Editing a nanobody against a SinR family protein

The target is a bacterial SinR family protein, or possibly one domain of it: MTVYLVSYDLNTPGQKHQKLLEAIKKYPGWARISESCYAIKTNSTVQAVYDALAAIIDRNDQLYIITVSKPWTGFGPKEVNEWLDSNL

The starting nanobody, numbered sequentially along its chain, is: EVQLVESGGGLVQPGGSLRLSCAASGFTFSEYDMSWVRQAPGKGLEWVSYISYSGRITNYADSVKGRFTISRDNSKNTLYLQMNSLRAEDTASYYCARFALIGAPYDVWGQGTLVTVSS

In silico complex, binder last:
């Protein structure tokens, strides 16, 4: 499985944001990095992930899917730090 | 030890208002996104509203948009739902739920508080 960072910026969140979160949280592994950024772990390709999530948002929203791996560094909740250590 | 406790439910006439509270304990409330989820009698769960851990992002189901307001006070470890212009179809048990940081969507639920909207 590959780990991707899913970074987004929604101009008018609302129900669209809820649908995006539901789609993100259906991947086999995920962790919340910030209010607009999640890590996901999946066998899907980067393009397949992008296509699935882009269908939920509008053309004036931003969406980036970036492959990530170790090394990493940062500061946040312990369970998220441990998830990154275990999965990247 | 990790707990969510809802309060503020009751019987109200259509067009009325209620304010629900959810008191959190046993965890760092300000790290977690939260939702209100409801269950009408004999129905499945329906997501109502979402608020991010800082309170800056809020989302609503179309059925409640413009009538309900989610908020949180991280200094008091409390989540709120202000419900205005209540309708009979809002009759349900209302649950506050904590988003997990990893893995499962929700990992902690309250016991629920009943809201009955009846003319």
């Amino acid at each position: 499985m590959t780990v991707y960072l899913v970074s987004y910026d929604l101009n008018t969140p609302g129900q669209k944001h809820q649908k995006l979160l539901e789609a993100i949280k259906k991947y086999p592994g995920w962790a919340r990095i910030s209010e607009s950024c999640y890590a996901i772990k999946t066998n899907s390709t980067v393009q397949a992930v992008y296509d699935a999530l882009a269908a939920i948002i509008d053309r004036n929203d931003q969406l980036y899917i970036i492959t990530v791996s170790k090394p990493w560094t940062g500061f946040g909740p312990k369970e998220v730090n441990e998830w990154l250590d275990s999965n990247l | 030890e990790v707990q969510l406790v809802e309060s503020g439910g009751g019987l109200v006439q259509p067009g009325g208002s209620l304010r629900l509270s959810c008191a959190a304990s046993g965890f760092t409330f300000s790290e977690y996104d939260m939702s209100w989820v409801r269950q009408a009698p004999g129905k499945g769960l329906e997501w109502v509203s979402y608020i991010s851990y800082s309170g800056r992002i809020t989302n609503y189901a179309d059925s409640v948009k413009g009538r309900f307001t989610i908020s949180r006070d991280n200094s008091k470890n409390t989540l709120y739902l202000q419900m205005n212009s209540l309708r009979a179809e809002d009759t349900a048990s209302y649950y506050c739920a904590r988003f997990a940081l990893i893995g499962a969507p929700y990992d902690v639920w309250g016991q629920g508080t009943l809201v009955t909207v009846s003319s």

All structures and outcomes here are computed predictions, and none has been tested in the lab.

The first variant carries p.Leu101Lys in the nanobody's CDR3 loop, and predicted affinity decreases. A hydrophobic side chain becomes a positively charged one, but neither version is placed reliably on the target, so no contact explains the loss. The starting design remains the incumbent, the best design so far, on which each edit is made.

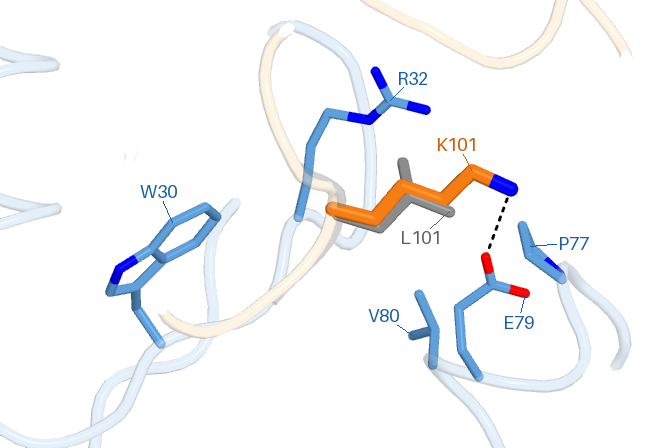
The p.Leu101Lys edit, with the old side chain in gray, the new one in orange, and target residues including Arg32, Pro77 and Val80 in blue. Only one of the repeated predictions is pictured each time, with dashes for its possible hydrogen bonds; the description keeps to bonds found in a majority of the models.

In CDR2, p.Ser52Asn is computed to be unfavorable. A small hydroxyl gives way to a larger amide, though the binding geometry is too uncertain to show why that matters.

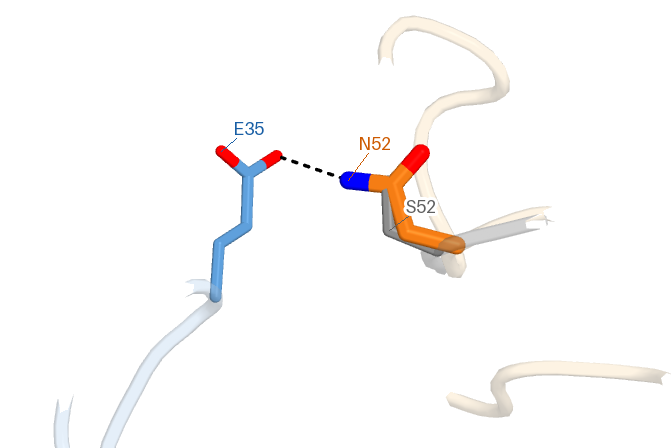
The p.Ser52Asn edit with the target's Glu35.

With p.Ile102Val in CDR3, predicted affinity is essentially unchanged. The side chain loses a carbon and stays branched and hydrophobic. There are no dependable contacts to compare, and the incumbent keeps isoleucine.

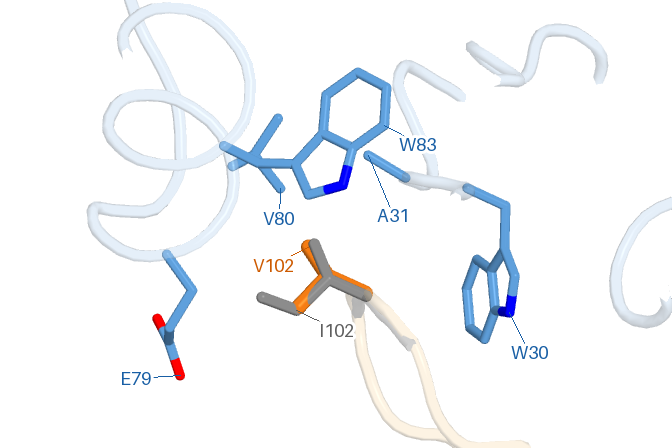
The p.Ile102Val edit with target residues including Ala31, Val80 and Trp83.

The CDR1 variant p.Asp33Glu is predicted to bind more weakly. The same negative charge now sits on a longer arm, but with neither design clearly docked, the cause is unknown.

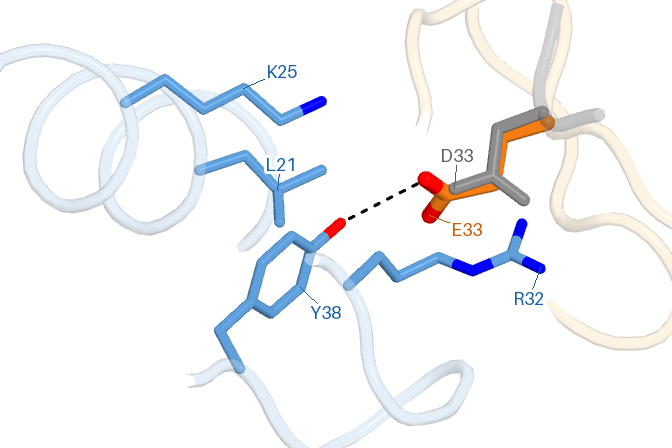
The p.Asp33Glu edit with the target's Leu21, Lys25, Arg32 and Tyr38.

With p.Pro105Leu in CDR3, predicted affinity increases. The nanobody now takes up a well-defined position, with Leu105 resting against the target's Lys25. Lysine has a long hydrocarbon stem that can suit a leucine, and removing proline also frees the loop's backbone, so either effect could contribute. This variant becomes the incumbent.

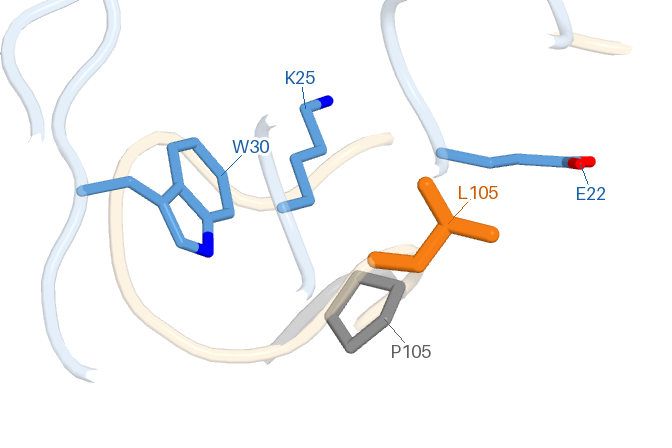
The p.Pro105Leu edit with the target's Glu22, Lys25 and Trp30.

The CDR2 edit p.Arg56Ile is computed to be unfavorable. Arg56 only grazes the target's Glu35, yet with isoleucine the nanobody's placement becomes uncertain again. A positive charge near that glutamate may be worth more than so light a contact suggests.

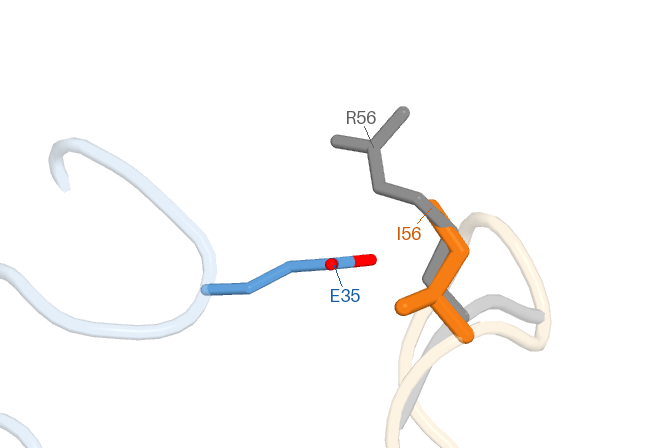
The p.Arg56Ile edit with the target's Glu35.

A variant with p.Gly103Asp in CDR3 is predicted to bind more tightly. Glycine offers only its backbone, which hydrogen bonds to the target's Trp30. Aspartate keeps that bond and adds one between the two backbones, while its side chain hydrogen bonds to the backbone of Trp30 and to the target's Trp83.

Next door, the nanobody's Ile102 gains contact with the target's Val80. Further away, its Tyr50 and Asn59 lose hold of the target's His17 and Gly14, respectively. Firmer anchoring of CDR3 seems to outweigh those losses, and Asp103 joins Leu105 in the incumbent.

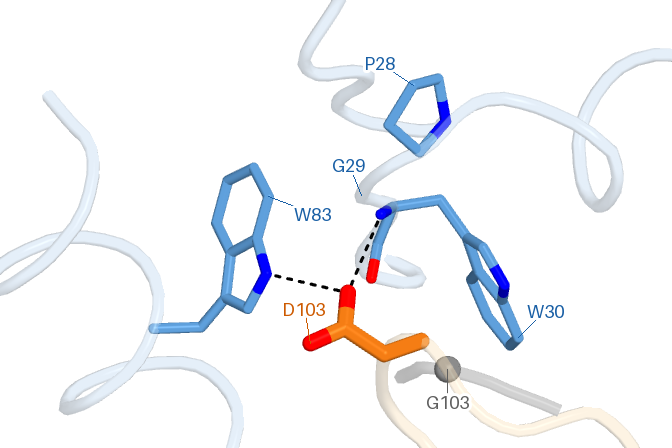
The p.Gly103Asp edit with the target's Pro28, Gly29, Trp30 and Trp83.

Predicted affinity decreases with p.Tyr53Gln in CDR2. The tyrosine lies against the target's Arg32 and Glu35, whereas the glutamine variant has no reliable binding mode. A flexible amide probably cannot replace the broad, rigid surface of the ring.

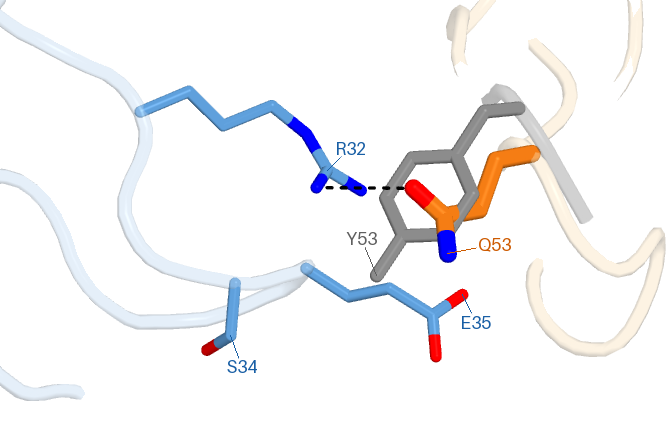
The p.Tyr53Gln edit with the target's Arg32, Ser34 and Glu35.

The neighboring edit p.Ser52Tyr is computed to be strongly unfavorable. Ser52 sits against the target's Glu35 and hydrogen bonds to it, and with tyrosine the complex is no longer well defined. Both residues have a hydroxyl, but tyrosine carries it beyond a bulky ring, likely too far out for this close fit.

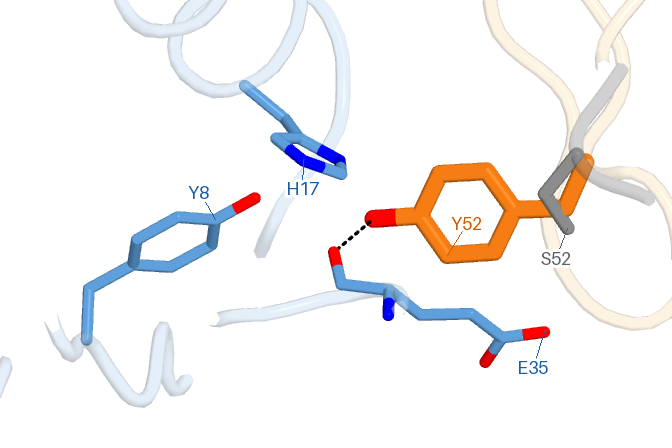
The p.Ser52Tyr edit with the target's Tyr8, His17 and Glu35.

With p.Phe99Asp in CDR3, predicted affinity increases sharply. Phenylalanine hardly reaches the target's Lys25, while aspartate forms a salt bridge with it. That lysine now has a partner for its charge as well as Leu105 to lean on, which plausibly explains the gain. The nanobody's Tyr50 also regains contact with the target's His17. Asp99 is carried forward with Asp103 and Leu105.

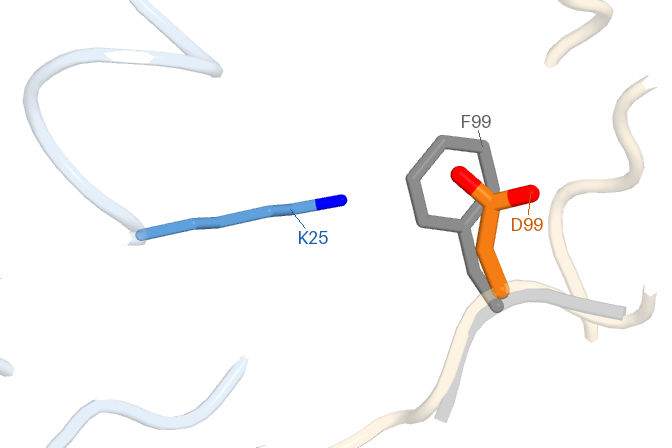
The p.Phe99Asp edit with the target's Lys25.

Back in CDR2, the p.Ser52Phe variant is predicted to bind far more weakly. The ring contacts the target's His17 and Glu35 but cannot make serine's hydrogen bond to the glutamate. The nanobody's Ser54 also loses its backbone hydrogen bond to Glu35, and its Tyr50 and Ile57 come away from His17.

New contacts, from the nanobody's Asp62 to the target's Gln15 and from Ala100 to the target's Trp30, do not compensate. Since asparagine, tyrosine and phenylalanine all fare worse than serine, position 52 appears to need a hydrogen bond donor that is also small.

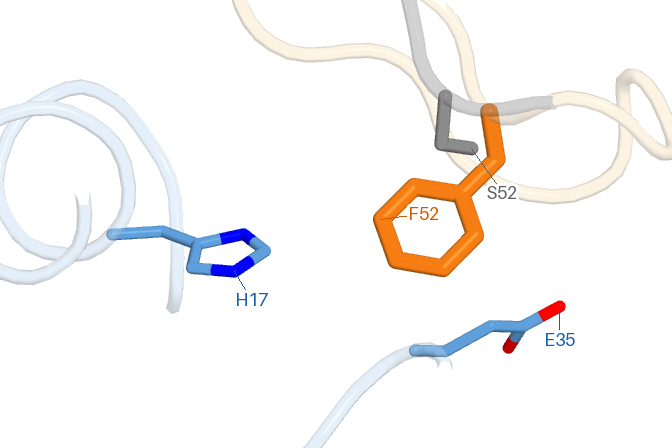
The p.Ser52Phe edit with the target's His17 and Glu35.

The CDR3 edit p.Ala100Leu brings a large decrease in predicted affinity. Alanine only brushes the target's Trp30, and leucine makes fuller contact. The nanobody also gains packing from Asp103 to the target's Gly29 and Trp30, and from Asn59 to the target's Gly14. Even a potentially repulsive approach between its Asp107 and the target's Glu79 disappears.

However, the salt bridge from Asp99 to the target's Lys25 is lost. The larger side chain probably shifts the loop, giving up an interaction worth more than all the added packing.

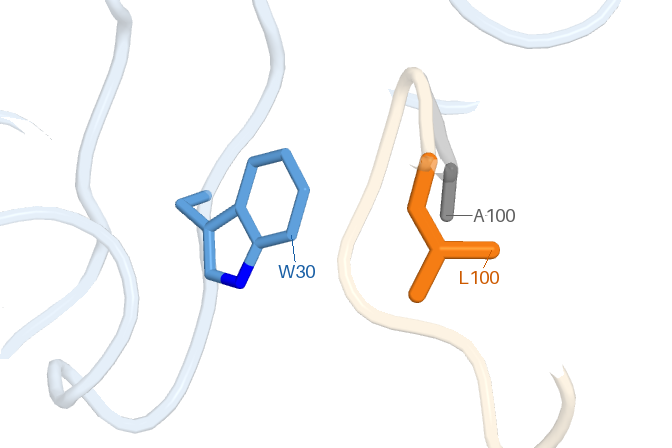
The p.Ala100Leu edit with the target's Trp30.

In CDR1, p.Glu31Asp is computed to be roughly neutral. Either residue touches the target's Pro77 and hydrogen bonds through its backbone to the target's Arg32, so shortening the side chain leaves the contacts intact. The incumbent keeps Glu31.

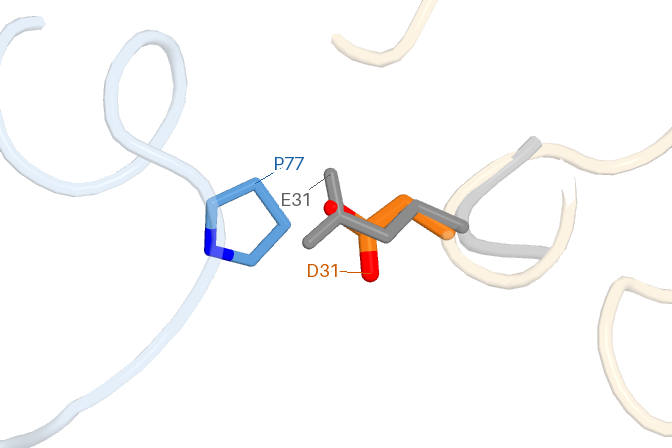
The p.Glu31Asp edit with the target's Pro77.

With p.Asp103Trp in CDR3, the nanobody is predicted to bind more weakly. Aspartate's hydrogen bonds to the target's Trp30 and Trp83 vanish, leaving only a glancing contact with Trp30. Elsewhere, the nanobody's Asn59 trades the target's Gln18 for Gly14 and His17, and its Asp62 loses a hydrogen bond to the target's Gln15. Although the target presents tryptophans here, it seems to favor a compact hydrogen bond acceptor over another ring.

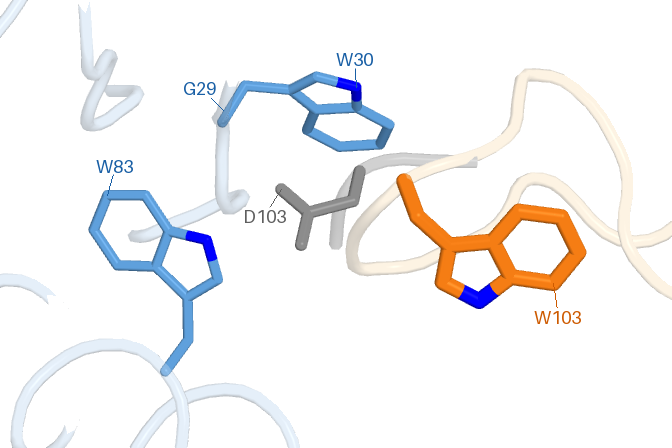
The p.Asp103Trp edit with the target's Gly29, Trp30 and Trp83.

The CDR1 edit p.Tyr32Ile decreases predicted affinity. Tyrosine hydrogen bonds to the target's Glu79, while isoleucine merely skims the target's Arg32. The nanobody's Glu31 also loses contact with the target's Pro77. Tyrosine's reach and hydroxyl are probably what suit it to this spot.

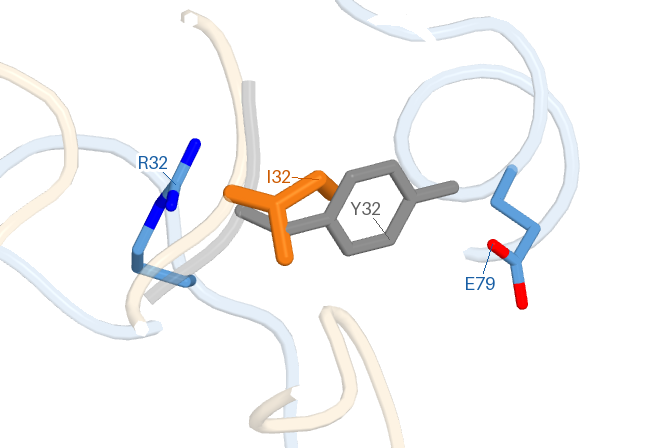
The p.Tyr32Ile edit with the target's Arg32 and Glu79.

One residue earlier, p.Glu31Ile leaves predicted affinity about the same. The backbone hydrogen bond to the target's Arg32 and the contact with its Pro77 both persist. Glutamate, aspartate and isoleucine perform alike, suggesting that charge matters little here, and the incumbent stands.

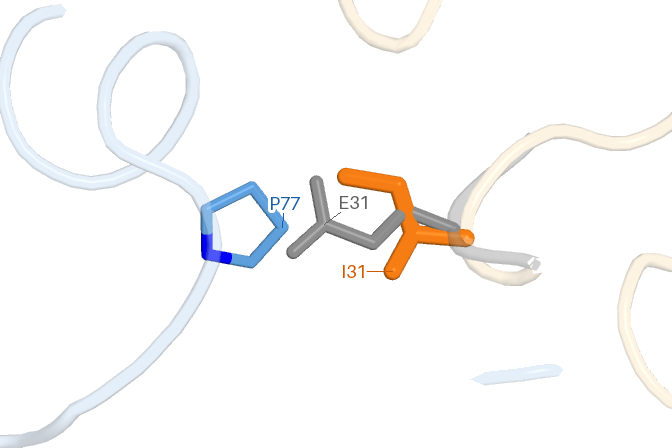
The p.Glu31Ile edit with the target's Pro77.

The best design overall combines p.Phe99Asp, p.Gly103Asp and p.Pro105Leu, and is predicted to bind far more tightly than the starting nanobody: EVQLVESGGGLVQPGGSLRLSCAASGFTFSEYDMSWVRQAPGKGLEWVSYISYSGRITNYADSVKGRFTISRDNSKNTLYLQMNSLRAEDTASYYCARDALIDALYDVWGQGTLVTVSS

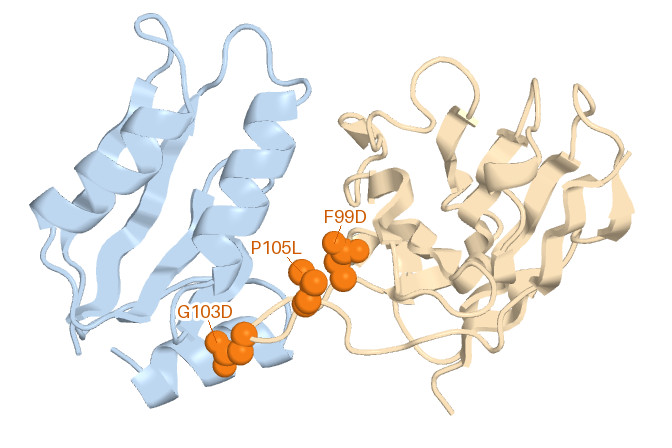
The whole final complex, with the target in pale blue, the nanobody in pale orange, and side chains that differ from the start as orange spheres.

Against this target, the predictions favor a CDR3 that meets the target's Lys25 with an acid at position 99 and a hydrophobic side chain at 105. They also favor aspartate at 103, hydrogen bonding to the target's Trp30 and Trp83. Between these anchors, Leu101 pairs its backbone with that of the target's Arg32, and Leu101 and Ile102 together cover a nonpolar target patch of Ala31, Pro77, Val80 and Trp83. Valine does about as well at 102, at least in the starting design.

In the other loops, the predictions favor a small serine at 52, an aromatic ring at 53 and arginine at 56, all around the target's Glu35. They prefer tyrosine at 32 to reach the target's Glu79, and aspartate at 33, which forms a salt bridge with the target's Arg32 in the final model. Position 31 tolerates both acidic and hydrophobic side chains.

The changes the predictions most disfavor are added bulk at 52 or 100. They also argue against lysine at 101 and tryptophan at 103. On this surface, extra packing appears to be a poor trade whenever it costs a well-placed hydrogen bond or salt bridge.